Nanobody mutations against an Ig-like domain of the CSF1 receptor

The surface covered by this binder is a patch of strands and adjoining loops on an Ig-like C2-type domain of the human macrophage colony-stimulating factor 1 (CSF1) receptor. Its chemistry is mixed: leucines, prolines and a tryptophan offer nonpolar surface, while histidine, serine, threonine and aspartate side chains offer partners for hydrogen bonds.

Target sequence: PWNVLAQEVVVFEDQDALLPCLLTDPVLEAGVSLVRVRGRPLMRHTNYSFSPWHGFTIHRAKFIQSQDYQCSALMGGRKVMSISIRLKVQK

Starting nanobody sequence: QWQLVESGGGLVQAGGSLRLSCTASGFTVSNYPMGWYRQTAGNEREWVAFIDPSGSTGYADSVKGRFTISRDNAKNTVYLQMNSLKPEDTAVYYCAAVDFSRISISWGQGTPVTVSS

Co-folded model of the target and the binder:
Amino acid sequence: PWNVLAQEVVVFEDQDALLPCLLTDPVLEAGVSLVRVRGRPLMRHTNYSFSPWHGFTIHRAKFIQSQDYQCSALMGGRKVMSISIRLKVQK
Amino acid sequence: QWQLVESGGGLVQAGGSLRLSCTASGFTVSNYPMGWYRQTAGNEREWVAFIDPSGSTGYADSVKGRFTISRDNAKNTVYLQMNSLKPEDTAVYYCAAVDFSRISISWGQGTPVTVSS
Repeated sequence: PWNVLAQEVVVFEDQDALLPCLLTDPVLEAGVSLVRVRGRPLMRHTNYSFSPWHGFTIHRAKFIQSQDYQCSALMGGRKVMSISIRLKVQK
Repeated sequence: QWQLVESGGGLVQAGGSLRLSCTASGFTVSNYPMGWYRQTAGNEREWVAFIDPSGSTGYADSVKGRFTISRDNAKNTVYLQMNSLKPEDTAVYYCAAVDFSRISISWGQGTPVTVSS
């Protein structure tokens, strides 16, 4: 159910980083999560928000958060993963 | 340069209504996804409503049936009509615009809304 509009995002440290994974059905938003690739949980202290029409935003991104991410949605009790999005946070 | 200026916030009693405005400059609001977010102290910014270029709208569950997003293209302005306000709606409200060609999100400065019981 994911429409990914870009696979690489570059920001400077302390900028908000938009990870553009859009849901095709906004009702699914209650079951969404952001994970690192291979299903790893986010690092502690990752401050983010979600909107079905622009995806996840990592707020005030830090250099250490430069990683590959996937958007996950819960459909019928199972997780459906987006393709990965690479975030590069530059100092 | 994209700018977003919110207005219309204030103090209102529970059950009341407010209409927020977001006037844009540097771009045409009908060409980009636009949304409203809100934030309370110490918490993450929470999505509230969106409107896309086609005019399709969506709402967070907590505001469905009470809030309506709209736009006036002639005034280059997006509105949030907030009805049946609750104390839980107290927050600073931000307008946002998304530019997918540059993978960026632009924010206004925010307009505070206080709903008293």

The binder is a 117-residue nanobody, with three variable loops (CDR1, CDR2 and CDR3) on a supporting framework. Residues are numbered sequentially along each chain, not by an antibody scheme. Every structure and every effect on binding described here is computed, not measured. Each variant is built from and compared with the reference, the best design so far, which at first is the starting design.

1. Tryptophan in place of Val98, in the binder's CDR3, is disfavored by the calculation. Neither the starting design nor the variant can be placed reliably on the target, so there are no contacts to explain the result. Chemically, the mutation asks a site that holds a compact, branched side chain to accept a large double ring.

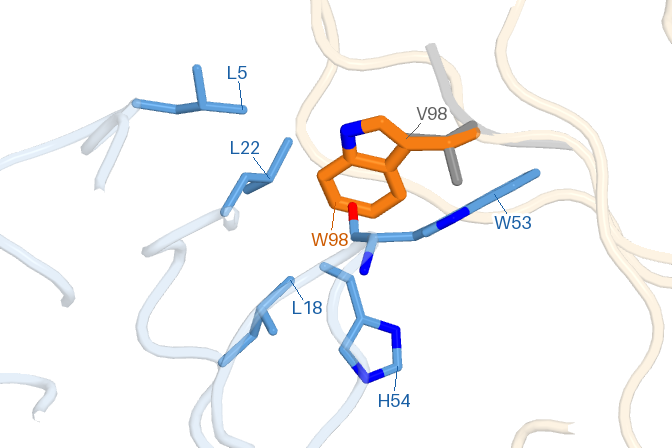
Tryptophan (orange) in place of Val98 (gray), with the old binder laid onto the new pose and target residues Leu5, Leu18, Leu22, Trp53 and His54 in blue. These views use one predicted model apiece and draw its polar contacts as dashes; the discussion ignores those that don't recur across predictions.

2. With methionine in place of Phe100, also in CDR3, the modelled interaction gets weaker. Methionine is hydrophobic too, but it is a flexible chain where phenylalanine has a flat, rigid ring. Shape may therefore matter here, although both designs have uncertain poses.

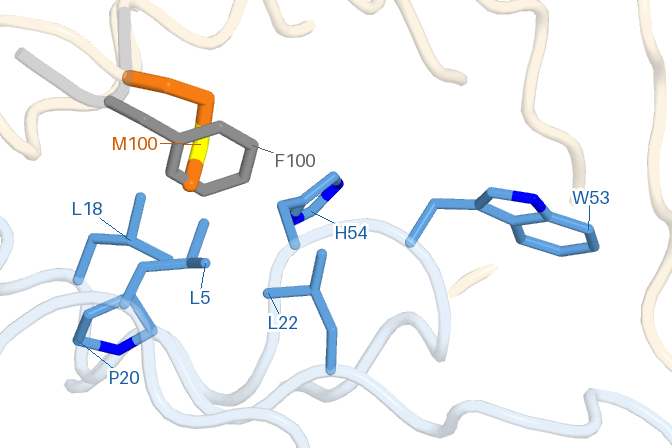
Methionine in place of Phe100, with target residues including Leu5, Leu22 and His54.

3. Arginine in place of Asp52 in CDR2, together with alanine in place of Ile103 in CDR3, is predicted to be harmful. One mutation reverses a charge, and the other removes most of a hydrophobic side chain. They arrive together and without a dependable pose, so the loss cannot be assigned to either.

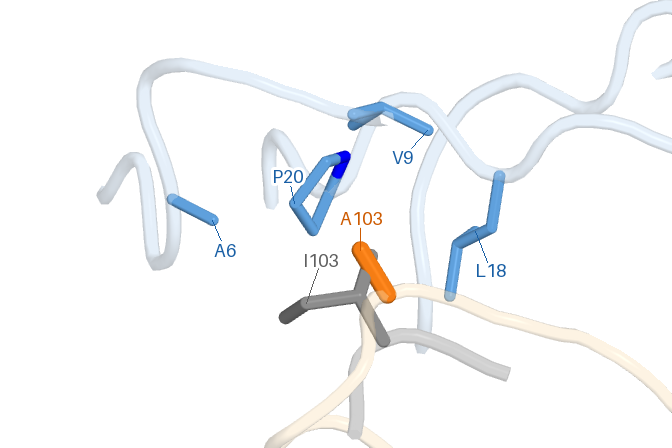
Alanine in place of Ile103, with target residues Ala6, Val9, Leu18 and Pro20.

4. Arginine in place of Ser101, in CDR3, is predicted to be harmless but brings no gain, so the starting design remains the reference. A small polar group becomes a long, positively charged one, and the binder's placement stays unresolved. Tolerance of such a change may mean that this side chain contributes little.

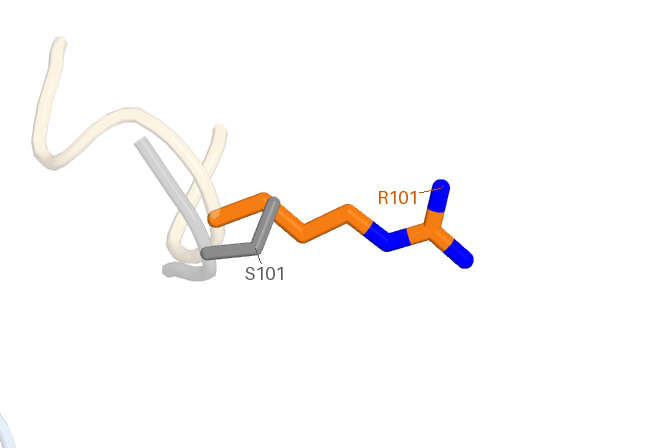
Arginine in place of Ser101, with no target residue near enough to be drawn.

5. Isoleucine in place of Gly58 in CDR2, combined with threonine in place of Val98 in CDR3, weakens the modelled interaction. The first mutation adds bulk and restricts the backbone, while the second keeps valine's shape but exchanges a methyl for a hydroxyl. Either could be responsible, and no trustworthy contacts distinguish them.

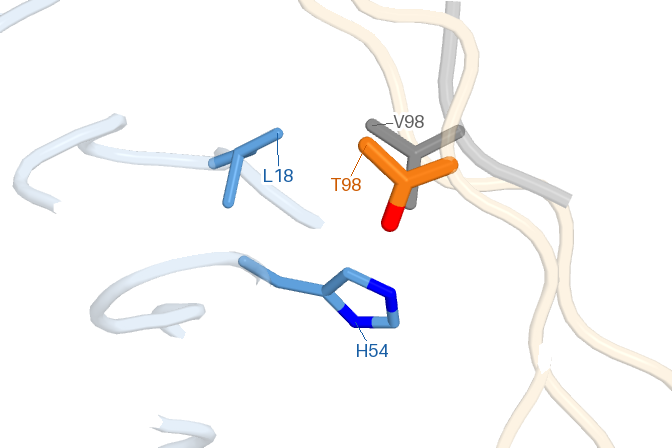
Threonine in place of Val98, with target residues Leu18 and His54.

6. Glutamine in place of Phe100, in CDR3, is disfavored by the calculation. A polar amide replaces the aromatic ring, so lost hydrophobic surface is a plausible cause, though the model is too uncertain to show it.

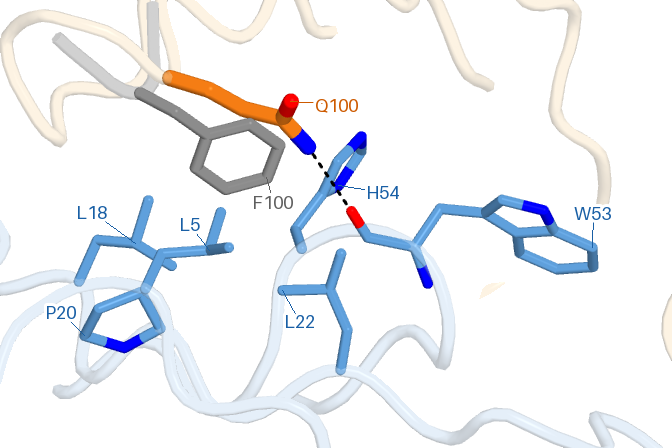
Glutamine in place of Phe100, with target residues including Leu18, Pro20 and His54.

7. Leucine in place of Phe100 is predicted to be harmful. Again there is no settled pose to inspect. Because leucine and methionine are both nonpolar and both fall short, the likely lesson is that this CDR3 position needs phenylalanine's size or flatness as well as its hydrophobicity.

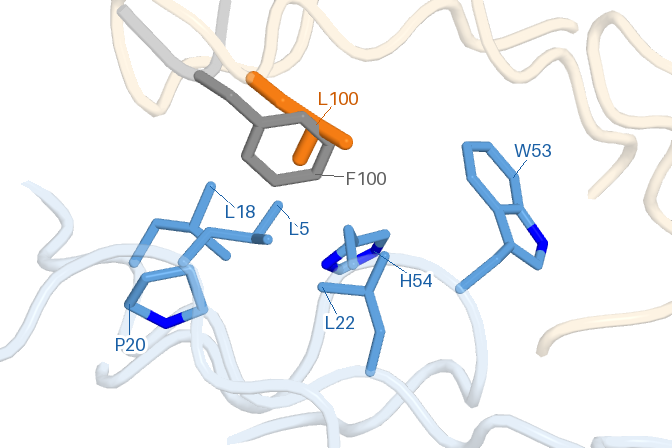
Leucine in place of Phe100, with target residues including Leu5, Leu18 and Leu22.

8. With isoleucine in place of Phe50, in CDR2, the modelled interaction gets weaker. The side chain stays bulky and nonpolar but now branches close to the backbone. Neither design docks in a well-defined way, which leaves the structural cause open.

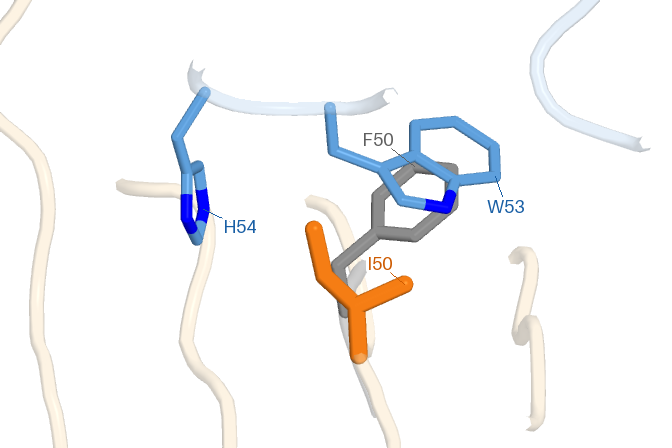
Isoleucine in place of Phe50, with target residues Trp53 and His54.

9. Tyrosine in place of Ser104, in CDR3, is favored by the calculation, and this variant becomes the reference. The binder now takes up a credible pose, in which Tyr104 only grazes the target's Leu18. So light a contact hardly explains the gain. The larger side chain may instead help CDR3 adopt a shape that suits the target.

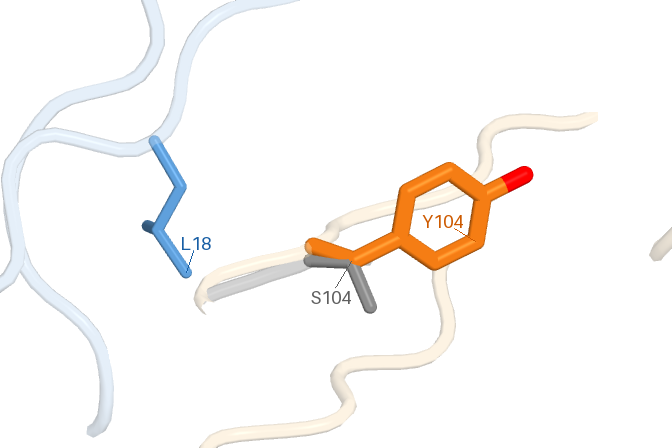
Tyrosine in place of Ser104, with target residue Leu18.

10. Glycine in place of Val98, in CDR3, is predicted to be very harmful. In the reference, Val98 rests against the target's His54, whereas the glycine variant has no reliable placement. Glycine removes the packing surface and loosens the backbone. Taken with the tryptophan result, this suggests a site suited to a side chain of modest size.

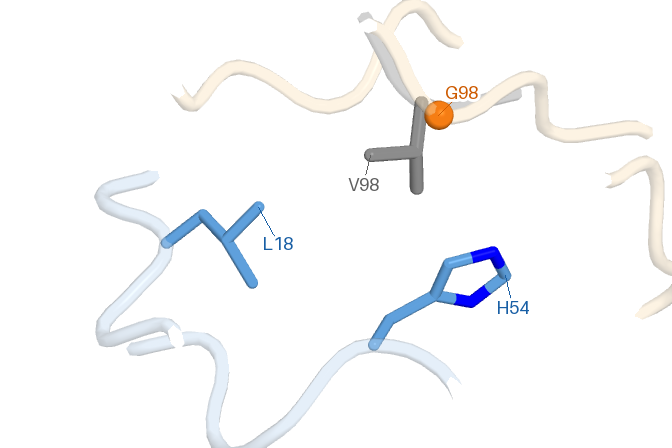
Glycine in place of Val98, with target residues Leu18 and His54.

11. Leucine in place of Phe50, in CDR2, makes the modelled interaction much weaker. Phe50 lies against the target's Trp53 in the reference, and with leucine the pose becomes uncertain. As with isoleucine, a branched aliphatic group seems to fit this site less well than the flat ring.

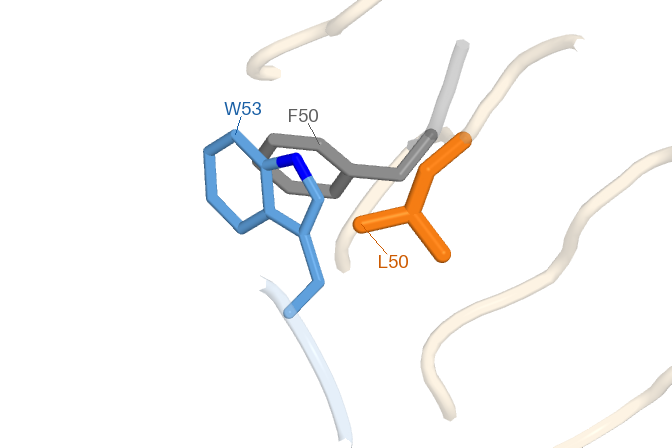
Leucine in place of Phe50, with target residue Trp53.

12. Tyrosine in place of Phe100, in CDR3, is strongly disfavored by the calculation. The reference nestles Phe100 against the target's Leu5, Leu22 and His54, and adding just a hydroxyl leaves the binder without a defined pose. The site probably lacks either room or a hydrogen-bond partner for that group. A snug, largely nonpolar fit would also account for the methionine, glutamine and leucine results.

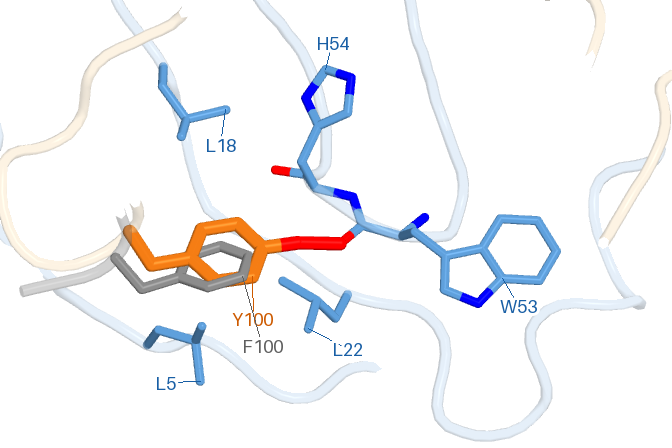
Tyrosine in place of Phe100, with target residues including Leu5, Leu22 and His54.

13. Tyrosine in place of Ile105, in CDR3, is predicted to do considerable harm. Ile105 sits against the target's Asp16, Leu18 and His54, while the variant cannot be positioned with any certainty. A long aromatic side chain may be too large for the space that isoleucine occupies.

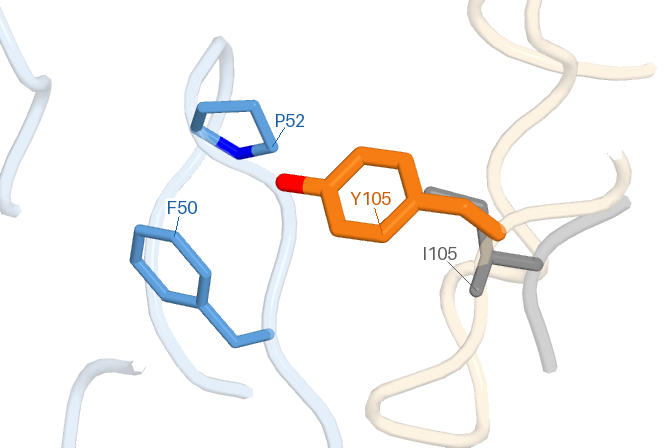
Tyrosine in place of Ile105, with the old binder laid onto the new pose and the target's Phe50 and Pro52 drawn.

14. With serine in place of Phe50, in CDR2, the modelled interaction gets much stronger, and the mutation joins Tyr104 in the reference. Ser50 keeps the contact with the target's Trp53 and adds a hydrogen bond to its His54. Elsewhere, the binder's Trp47 gains a hydrogen bond to target Ser51, its Asp52 meets target Trp53, and its Phe100 reaches target Leu18. A reasonable inference is that a small polar residue lets this part of the target seat more closely. Isoleucine and leucine, by contrast, remain bulky and have no side-chain group for a hydrogen bond.

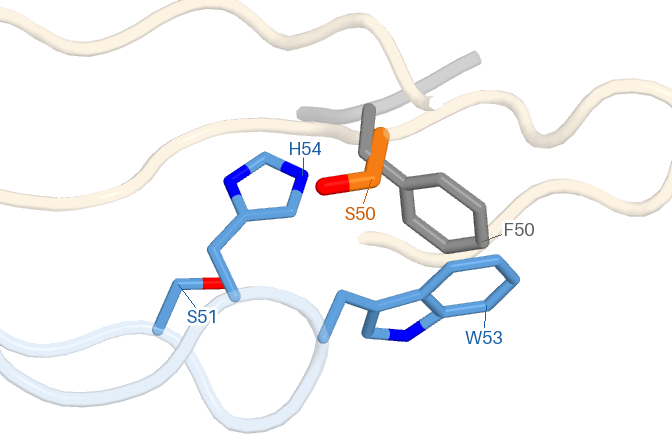
Serine in place of Phe50, with target residues Ser51, Trp53 and His54.

15. Valine in place of Thr57 in CDR2, together with methionine in place of Tyr104 in CDR3, is predicted to be helpful, and both mutations pass into the reference. Before and after, position 57 only brushes the target's Trp53, and position 104 its Leu18. The binder's Ser56 gains packing against target Trp53, while its Trp107 loses packing against target Thr57. These shifts do not reveal which mutation matters.

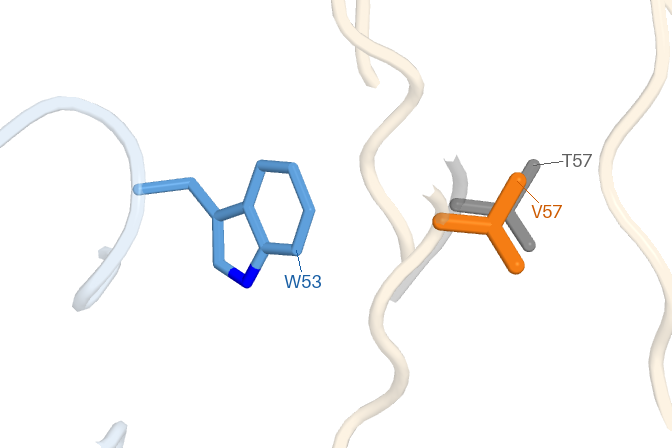
Valine in place of Thr57, with target residue Trp53.

16. Threonine in place of Val57, which restores the original CDR2 residue, leaves the modelled interaction about the same, and the reference keeps valine. Either side chain makes only marginal contact with the target's Trp53. A hydrogen bond appears between the binder's Glu44 and the backbone of target Tyr48, without evident benefit. Since undoing this mutation alone costs little or nothing, Met104 is the likelier source of the preceding gain.

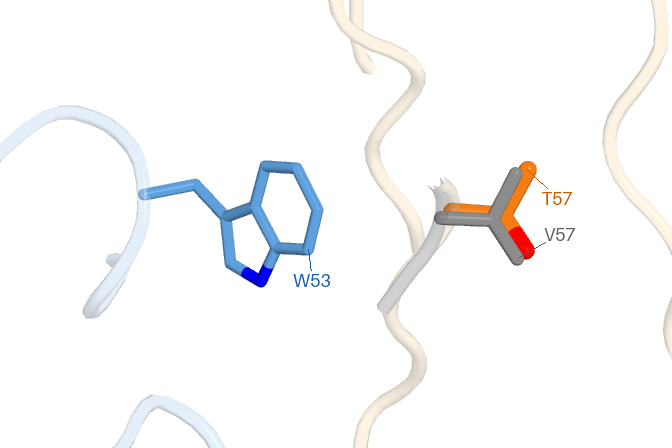
Threonine in place of Val57, with target residue Trp53.

17. Serine in place of Met104, which restores the original CDR3 residue, is strongly disfavored by the calculation. Met104 scarcely reaches the target's Leu18, yet with serine the pose is no longer dependable, even though Ser50 is present. Direct contact does not explain so large an effect. Both tyrosine and methionine outperform serine, perhaps because a larger, more hydrophobic residue supports the loop's conformation.

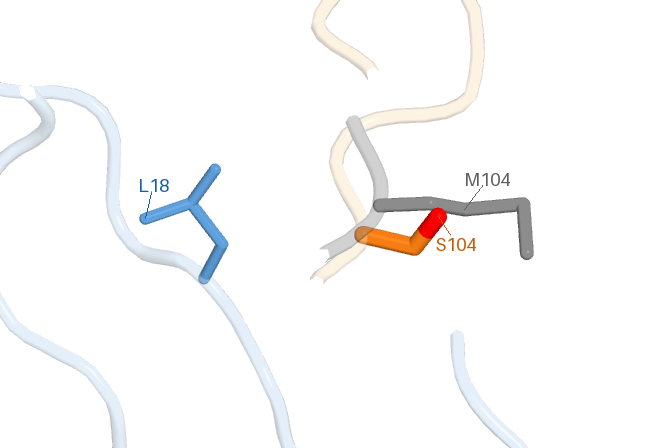
Serine in place of Met104, with target residue Leu18.

18. With valine in place of Ile105, in CDR3, the modelled interaction gets much weaker. In this reference Ile105 only skims the target's Asp16, Leu18 and Thr57, but shortening it by one carbon leaves the binder's placement in doubt. Those light contacts do not account for the size of the loss. With tyrosine also disfavored, the position appears sensitive to both added and lost volume.

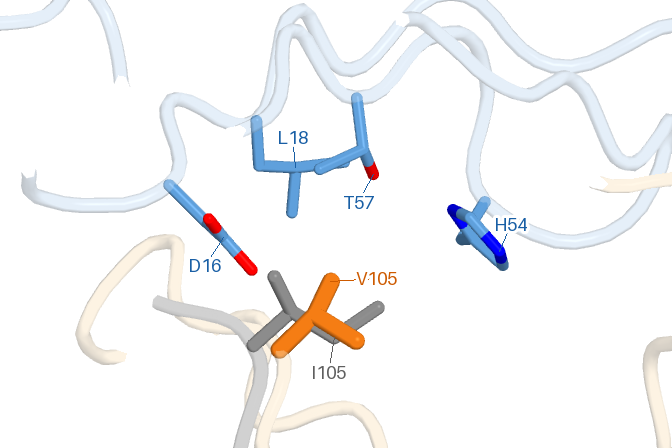
Valine in place of Ile105, with target residues Asp16, Leu18, His54 and Thr57.

The best design overall is variant 15, which carries serine in place of Phe50, valine in place of Thr57 and methionine in place of Ser104. The calculation favors it over the starting design by a wide margin, although confidence in its predicted interface is only moderate.

Final nanobody sequence: QWQLVESGGGLVQAGGSLRLSCTASGFTVSNYPMGWYRQTAGNEREWVASIDPSGSVGYADSVKGRFTISRDNAKNTVYLQMNSLKPEDTAVYYCAAVDFSRIMISWGQGTPVTVSS

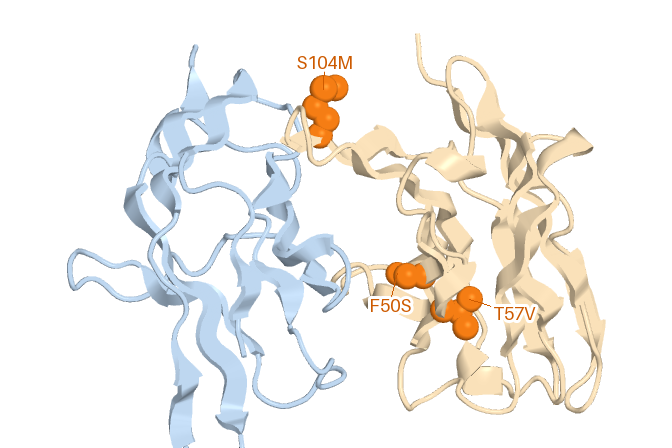
The whole final complex, with the target in pale blue, the binder in pale orange and the side chains that differ from the start as orange spheres.

The predictions favor a binder that covers the target's nonpolar patch with closely fitting hydrophobic side chains from CDR3. The binder's Phe100 lies against target Leu5, Leu18, Pro20, Leu22 and His54, and phenylalanine is preferred to every replacement tried. The binder's Ile103 covers target Ala6, Val9, Leu18 and Pro20, though it is never mutated alone, and its compact Val98 meets target His54. Isoleucine at binder position 105 and a sizeable residue at 104, preferably methionine, are also favored despite their light contacts.

Around the target's Ser51 to His54, the predictions favor a small hydrogen-bonding side chain, serine, at binder position 50, with the binder's Asp52 and Ser56 also lying against target Trp53. Position 57 accepts valine or threonine. The framework contributes too, although no variant tests it: Tyr37 hydrogen-bonds to target His54, Trp47 to target Ser51 and Trp107 to target Asp16, while Arg45 and Trp107 rest on target His59.

On these predictions, the binder residues to avoid are leucine or isoleucine at position 50, glycine or tryptophan at 98, a nonaromatic or hydroxyl-bearing substitute at 100, serine at 104, and valine or tyrosine at 105.